Side-chain requirements for a nanobody against a ribonuclease P protein

A surface that combines helix and loop poses two chemical problems for a binder: fitting around the side chains of the helix, and satisfying the exposed backbone of the loop. The site examined here, on the ribonuclease P protein component of Candidatus Saccharibacteria, presented acidic, amide and small residues on a helix, followed by a C-terminal tail.

Target sequence: MLERRFRFHGQGGLRWLYRKGRSVSNQHMSLKYSRNASRVHSRFTVVVTKKVYKAAAKRNRIRRRVYEIVRRHWQQIEAPYDIALTVRDPLALVMPPEELSQAVLGLLASARLLKNQQVEGGLK

Starting nanobody sequence: QVQLVESGGGLVQAGGSLRLSCAASGYNLSYYPTGWFRQAPGKEREGVAAMFDFFDKTLYADSVKGRFTISRDKGKNTVYLQMDSLKPEDTATYYCAAGLILPRRIKFAHWGQGTQVTVSS

The predicted pose of the binder on its target:
């Protein structure tokens, strides 16, 4: 689980991010992000609304799955950014772990939020 | 399960062209790095070209720069390798591969069975 100090506190910052942040999407989720030069660390939140699942247990499971992916790659995520990932697809509950991980990481890469990556296989 | 199926290989004269195709099933390739590799008999497999849509970046081996072009059709979940000005040295089995984004690296982890390209003098 991502440490509490790297998550959003309160709704004021989130409203600003949704109004002013840049956006990228794929078929399952979208990402809002904005550089926050007043901070040292990035902040991350996962949003799953009742529109995806009415049952809170299912929404919380999706959040946990996504937060674990973010936690594993935290050192590779650019800072300092405010980042909100909104899951729109109910399939996020049951997606194979590798596919969900690649959907999240691909979206972060599209936003230029992943640090330097080396390509295996001899390509430079 | 990810499946990658190459097609478009064959015999071609030096100076000719071929287009290889790689159709993916089980995964949406737009979320994965995608690349082409080749292996000639008795040699190690080498990277030919790779595409990283999320970085807006393509990479090519020096030996194929200016002659080969990697591209994709997002609607068909298919990646292509256009090979122009072919040389006998390009003779090899060509493999399509899908990559995984891992900490500090991108690893090509899913492979097709390969398609043979033979370039005659």
């Amino acid at each position: 689980m991502l440490e509490r100090r790297f998550r959003f506190h309160g709704q004021g910052g989130l409203r600003w991010l949704y109004r002013k942040g840049r956006s990228v999407s794929n078929q399952h989720m979208s990402l809002k992000y904005s550089r926050n030069a007043s901070r040292v660390h990035s902040r991350f939140t996962v949003v799953v609304t009742k529109k995806v699942y009415k049952a809170a247990a299912k929404r919380n499971r999706i959040r946990r799955r996504v937060y674990e992916i973010v936690r594993r790659h935290w050192q590779q995520i650019e800072a300092p950014y405010d980042i909100a990932l909104t899951v729109r697809d109910p399939l996020a509950l049951v997606m194979p772990p590798e596919e969900l991980s690649q959907a999240v990481l691909g979206l972060l890469a599209s936003a230029r939020l992943l640090k330097n990556q080396q390509v295996e296989g001899g390509l430079k | 399960q990810v499946q990658l199926v190459e097609s478009g290989g064959g015999l071609v004269q030096a100076g000719g062209s071929l287009r290889l195709s790689c159709a993916a099933s089980g995964y949406n390739l737009s979320y994965y790095p995608t690349g082409w590799f080749r292996q000639a008999p008795g040699k190690e497999r080498e990277g030919v070209a790779a595409m990283f849509d999320f970085f807006d970046k393509t990479l090519y081996a020096d030996s194929v720069k200016g002659r080969f072009t990697i591209s994709r059709d997002k609607g068909k979940n298919t990646v292509y390798l256009q090979m122009d000005s072919l040389k006998p040295e390009d003779t090899a089995t060509y493999y399509c591969a899908a990559g995984l984004i891992l900490p500090r690296r991108i690893k090509f982890a899913h492979w097709g069975q390969g398609t043979q390209v033979t370039v005659s003098s």

All structures and outcomes were computed predictions, not laboratory measurements. Residues were numbered sequentially along each chain, without an antibody numbering scheme. Each mutant was compared with its parent, the best binder up to that point.

The first mutation, Y31N, replaced a CDR1 tyrosine that hydrogen-bonded to target Q27 and lay against Q27 and H28. It was predicted to help binding, and the mutant became the parent. The asparagine hydrogen-bonded to target H28 and E99, suggesting that a compact amide suited this polar junction of loop and helix.

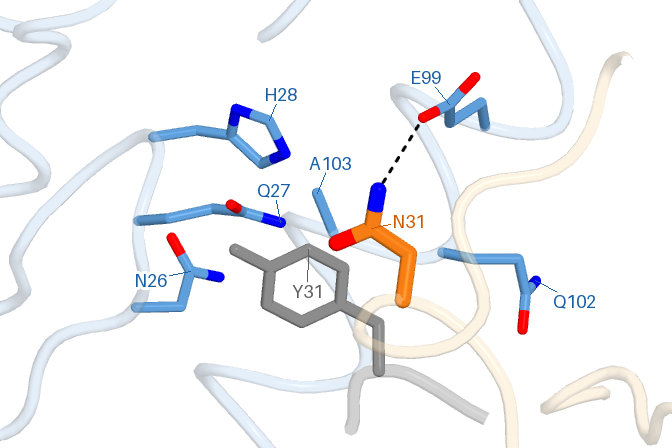
Y31N, with the old side chain in gray, the new one in orange, and target residues including Q27, H28 and E99 in blue. In every panel, a dashed line is a polar contact in that particular model; only those that persist from model to model count as bonds in the text.

Y32F and F54A were made together. In CDR1, Y32 had hydrogen-bonded to target E98 and touched Q102, while F54 in CDR2 had covered target G106, A109 and S110. With both swapped in, the nanobody ended up a stronger predicted binder, and both were carried forward. F32 rested on target E99 and Q102, and A54 touched G106 and formed a backbone hydrogen bond with S110. Binder Y27 gained contacts with target P96 and E98, although N31 lost its bond to H28. Alanine may have let CDR2 approach the helix more closely, but neither mutation was tested alone.

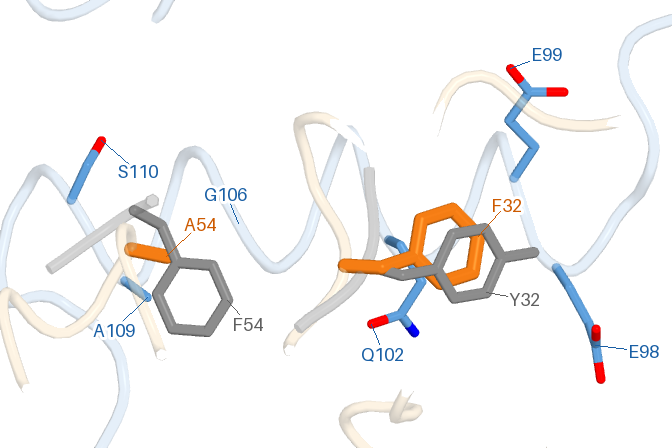
Y32F and F54A with target E98, E99, Q102, G106, A109 and S110.

R104D reversed the charge of a CDR3 residue whose backbone hydrogen-bonded to target Q117 and Q118. Predicted binding strength was far lower than for the parent. The aspartate only grazed the tail, and binder Y27 lost target P96 and E98. Since the bonds lost at this position involved backbone, arginine may have mattered through the shape or electrostatics of the loop.

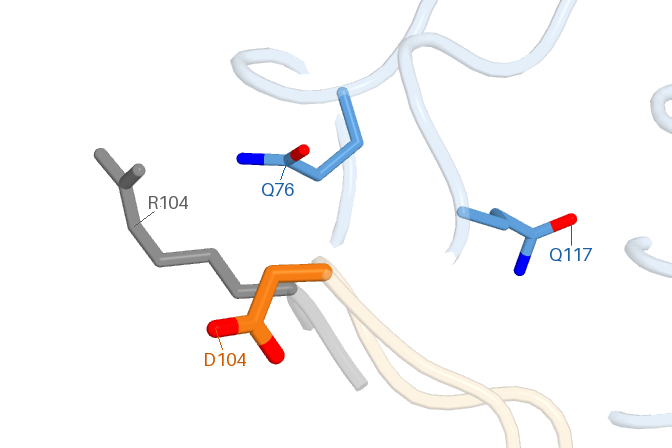
R104D beside target Q76 and Q117.

A54E altered the CDR2 alanine that sat against target G106 and bonded to the backbone of S110. This mutation strongly disfavored modelled binding. The glutamate lost both contacts and met target N26 instead, probably because a long, charged side chain could not lie so near the helix.

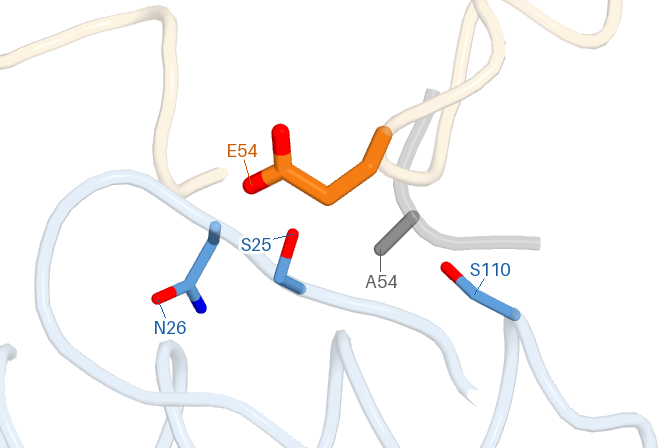
A54E with target S25, N26 and S110, the old binder superposed on the new pose.

R104T and R105S removed adjacent CDR3 arginines. Both had made backbone hydrogen bonds to the tail, and R105 had formed a salt bridge with target E120. Incorporating the pair was predicted to reduce affinity greatly. The mutant could not be placed reliably on the target. Loss of the charge pairing was a plausible contributor, though the two effects could not be separated.

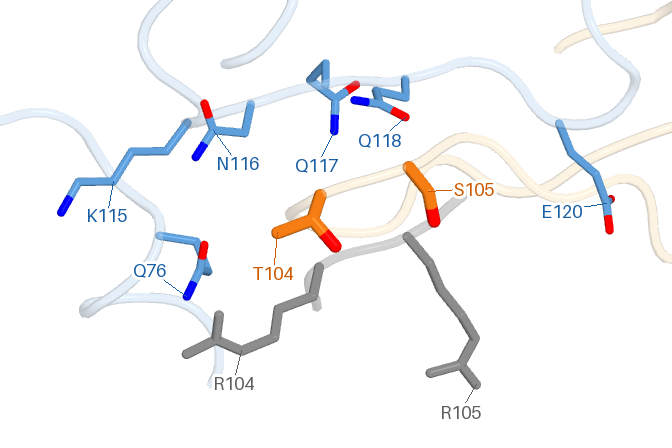
R104T and R105S with target residues including Q117, Q118 and E120.

G99N and L102Y enlarged two CDR3 residues, a glycine that skimmed target Q102 and a leucine that skimmed H73 and Q117. Together they were predicted to hurt binding severely. No dependable binding geometry emerged, so contacts offered no explanation. Added bulk at either position might have distorted the loop.

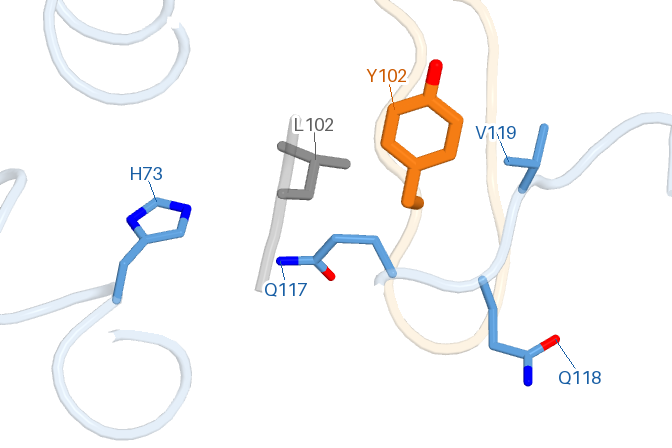
L102Y with target H73, Q117, Q118 and V119, the mutant superposed on the earlier design's pose.

N31T exchanged the asparagine, which in the current parent lay against target Q102 and A103. With threonine in its place, the nanobody became a much weaker binder in the prediction. T31 touched target G106, and binder Y27 lost P96 and E98. A new salt bridge from binder D56 to target R112 did not compensate. Being small and polar was apparently insufficient here without the shape of the amide.

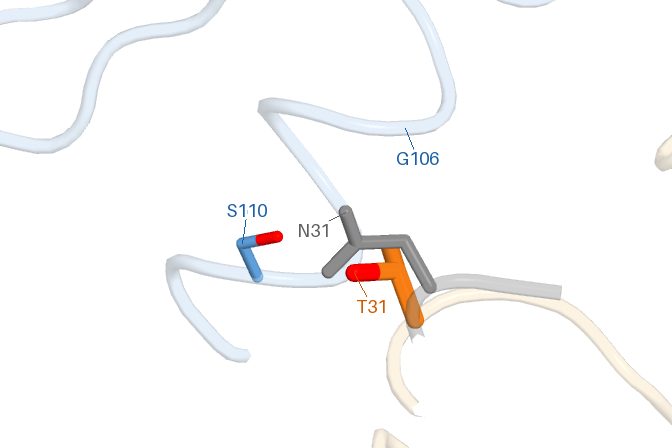
N31T with target G106 and S110, the old binder overlaid on the new pose.

F55Q replaced a CDR2 ring that rested on target A109. Computed binding strength fell below that of the parent. The glutamine contacted target V24 and S110, while CDR1 gained hydrogen bonds to target Q27, H28 and E99 but gave up the contacts of Y27 with P96 and E98. The alanine methyl group probably favored a nonpolar partner.

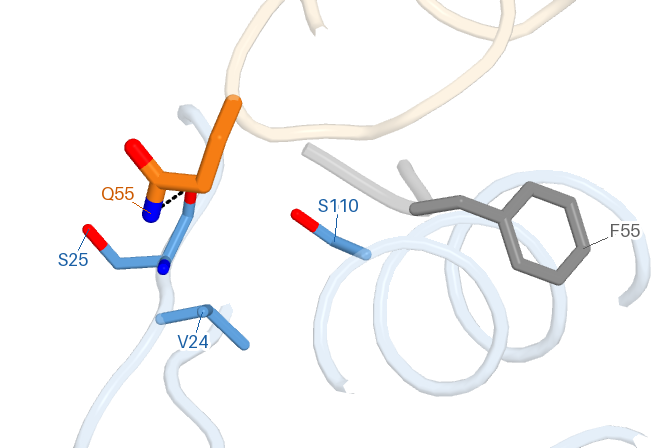
F55Q with target V24, S25 and S110, the old binder superposed on the new pose.

N31Y put the original tyrosine in place of the asparagine touching target Q102 and A103. In this background, it strongly disfavored predicted binding. The ring made only glancing contacts, and binder Y27 and N28 both disengaged from target E99. As the first mutant had suggested, a bulky ring seemed to seat CDR1 less well than asparagine.

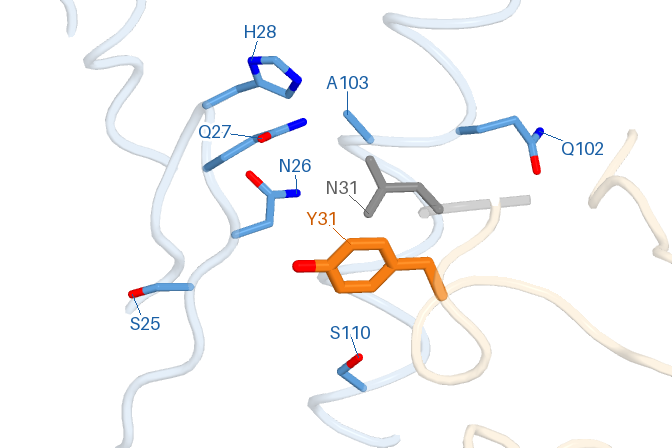
N31Y among target residues including S25, Q27, Q102, A103 and S110.

N28I and L100A changed a CDR1 residue whose backbone bonded to target E99 and a CDR3 leucine lying across target E98 and Q102. Introducing both was expected to lower affinity sharply. I28 kept the backbone bond, but A100 scarcely reached the helix, and binder N31, A54 and R105 also lost contacts. Removing the leucine's packing surface was a reasonable explanation, although N28I could have contributed.

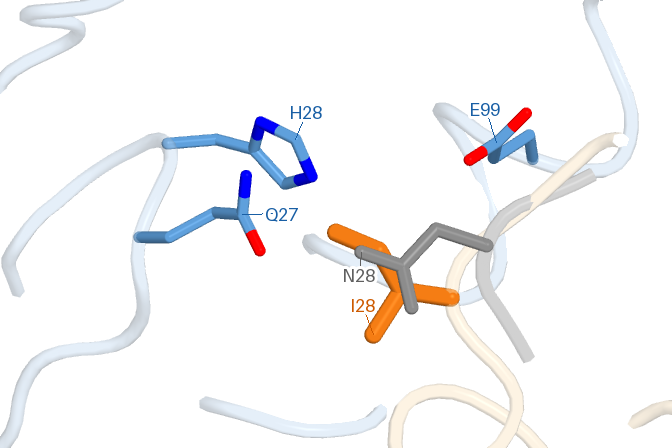
N28I beside target Q27, H28 and E99.

L102N placed an amide at the CDR3 leucine that had only marginal contact with target H73 and Q117. It was predicted to hurt binding. The asparagine found no lasting partner and the binder shifted, with N31 trading its helix packing for hydrogen bonds and A54 leaving target G106. The leucine may therefore have served mainly to shape CDR3.

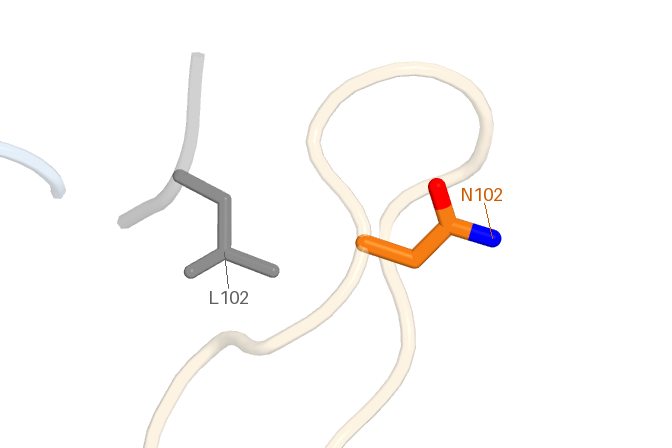
L102N, with the old binder overlaid on the new pose and no target residue near enough to draw.

I106F altered a CDR3 residue that nestled against target Q117 and V119 and paired with the backbone of Q118 and E120. The swap left a weaker predicted binder. Phenylalanine retained only the V119 contact, and the binder moved on the target. A beta-branched side chain favors extended backbone, which may explain why isoleucine better supported strand-like pairing with the tail.

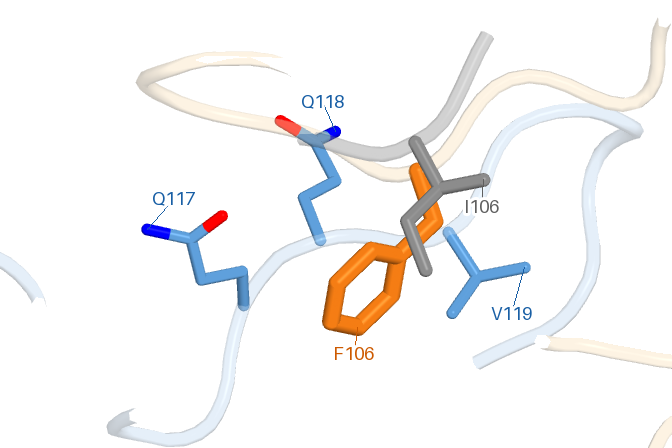
I106F with target Q117, Q118 and V119.

N28K introduced a positive charge where the CDR1 backbone bonded to target E99. Modelled binding appeared far weaker than for the parent. Lysine formed no salt bridge with the nearby glutamates and merely brushed target Q27. The backbone bond disappeared, along with the contacts of binder Y27 with P96 and E98, suggesting that local geometry outweighed charge complementarity.

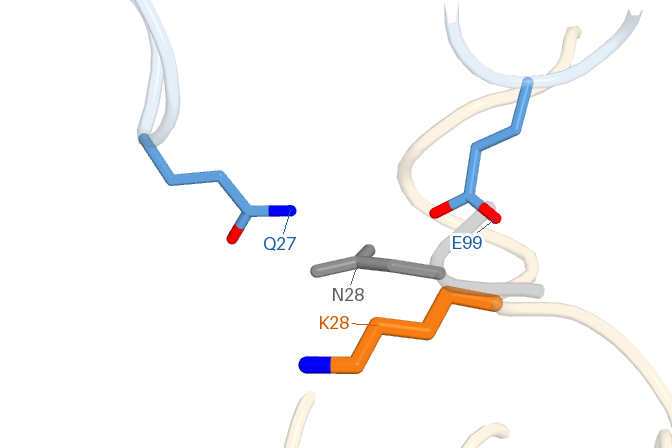
N28K with target Q27 and E99.

I101L substituted an isomer for the CDR3 isoleucine that touched target L105 and bonded through its backbone to Q102. The mutation strongly disfavored computed binding. Both contacts persisted, while binder N31 lost target Q102 and the framework gained contacts with the end of the tail. These differences did not readily explain so large an effect.

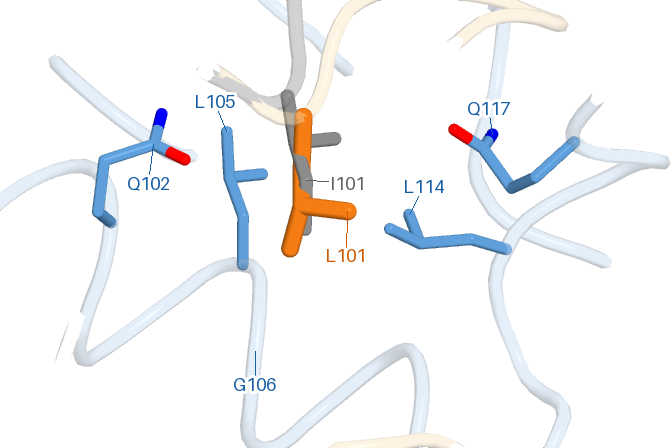
I101L with target Q102, L105, G106, L114 and Q117.

Y27L removed a CDR1 tyrosine that lay over target P96, E98 and E99 and hydrogen-bonded to E98. Incorporating leucine was predicted to reduce affinity. It kept only a faint contact with E99, and binder N31 left target Q102 and A103 for H28 and E99. Leucine presumably lacked the reach and hydrogen-bond donor needed at this end of the helix.

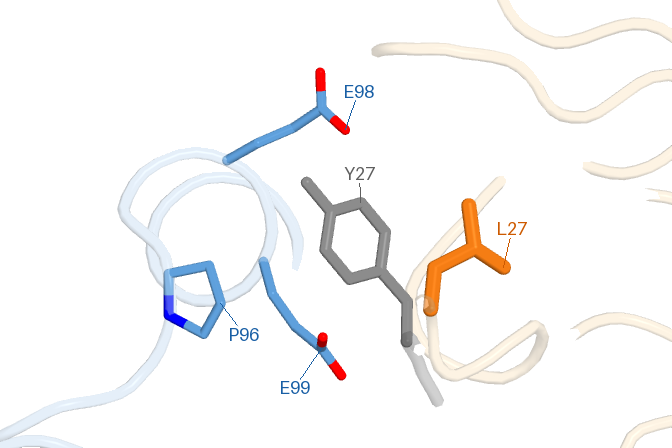
Y27L beside target P96, E98 and E99.

Y27F removed only the hydroxyl from the same tyrosine, preserving the ring that covered target P96, E98 and E99. This change was predicted to impair binding. Phenylalanine, like leucine, hardly reached E99, implying that the hydroxyl bond to E98 had helped hold the ring in position.

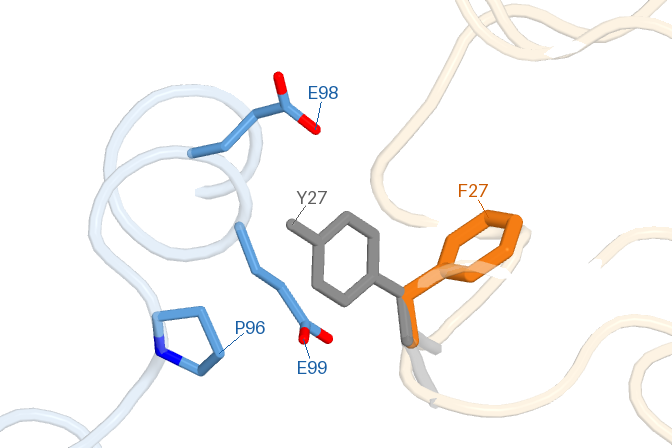
Y27F beside target P96, E98 and E99.

F32Y and F108H made two rings more polar, one in CDR1 against target E99 and Q102, the other in CDR3 at the fringe of target V119 and E120. With these swapped in, the nanobody was a far weaker predicted binder. Its placement on the target was uncertain, so no new contacts could be assigned. Tyrosine had been accommodated at position 32 in earlier designs, but the effect of F108H was not isolated.

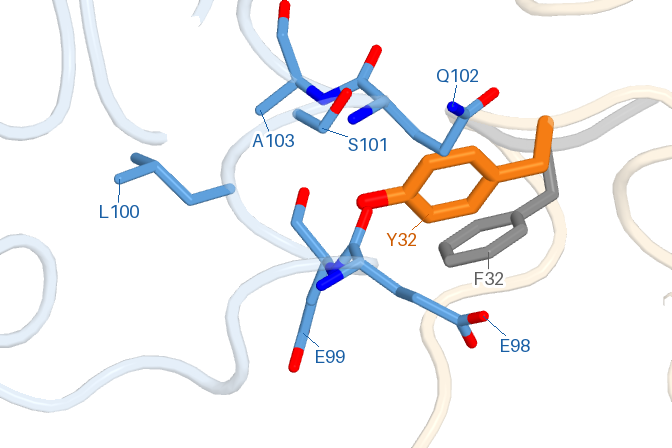
F32Y with target residues including E98, E99 and Q102, the mutant overlaid on the earlier design's pose.

T34L replaced a CDR1 threonine that had no persistent contact with the target. Predicted binding strength was far higher than for the parent, and the mutation was kept. Leucine made no persistent contact either, so the interface did not explain the gain. It may have improved packing within the nanobody and steadied the binding loops.

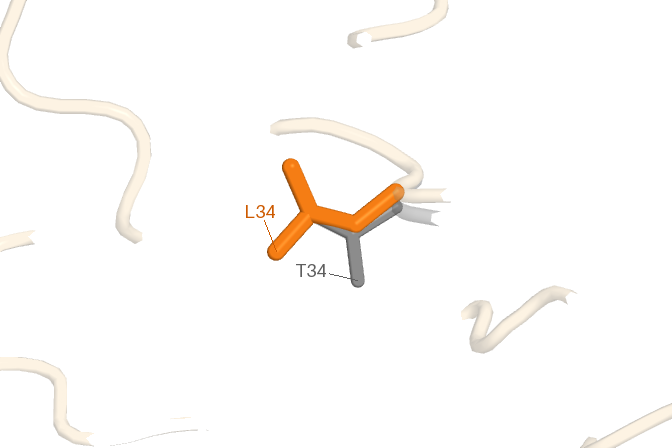
T34L, with no target residue close enough to be drawn.

The best design overall carried Y31N, Y32F, T34L and F54A. It was predicted to bind far better than the starting nanobody, and its interface was modelled with confidence.

Final sequence: QVQLVESGGGLVQAGGSLRLSCAASGYNLSNFPLGWFRQAPGKEREGVAAMFDAFDKTLYADSVKGRFTISRDKGKNTVYLQMDSLKPEDTATYYCAAGLILPRRIKFAHWGQGTQVTVSS

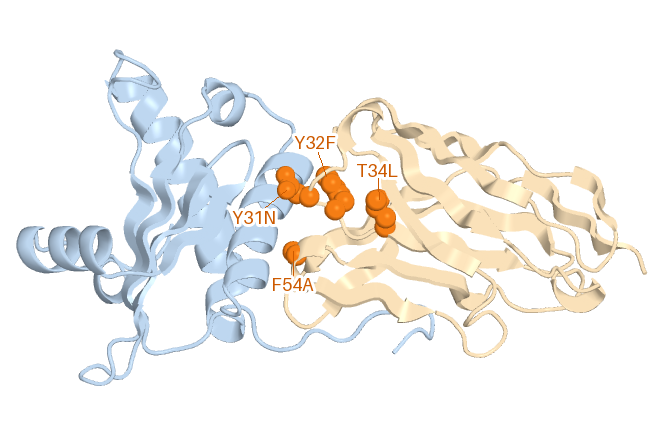
The final complex, with the target in pale blue, the binder in pale orange, and side chains that differ from the start as orange spheres.

Taken together, the predictions favored a binder that held helix and tail at once. Near target E98, E99 and Q102, they favored tyrosine with its hydroxyl at binder position 27, asparagines at 28 and 31, and nonpolar packing from F32 and L100, although those two were changed only in double mutants. Farther along the helix, binder I101 supplied a beta-branched side chain against target L105, A54 a small one against G106, and F55 a ring against A109. The tail was held by the backbone of binder R104, R105 and I106, with isoleucine against target V119 and R105 paired with target E120. Leucine was preferred at binder positions 34 and 102 despite little or no direct contact.

The predictions disfavored acidic residues at binder positions 54 and 104, lysine at 28, threonine or tyrosine at 31, and amides in place of F55 or L102. Even hydrophobic replacements fared poorly at I101 and I106, where the shape of the side chain appeared to matter.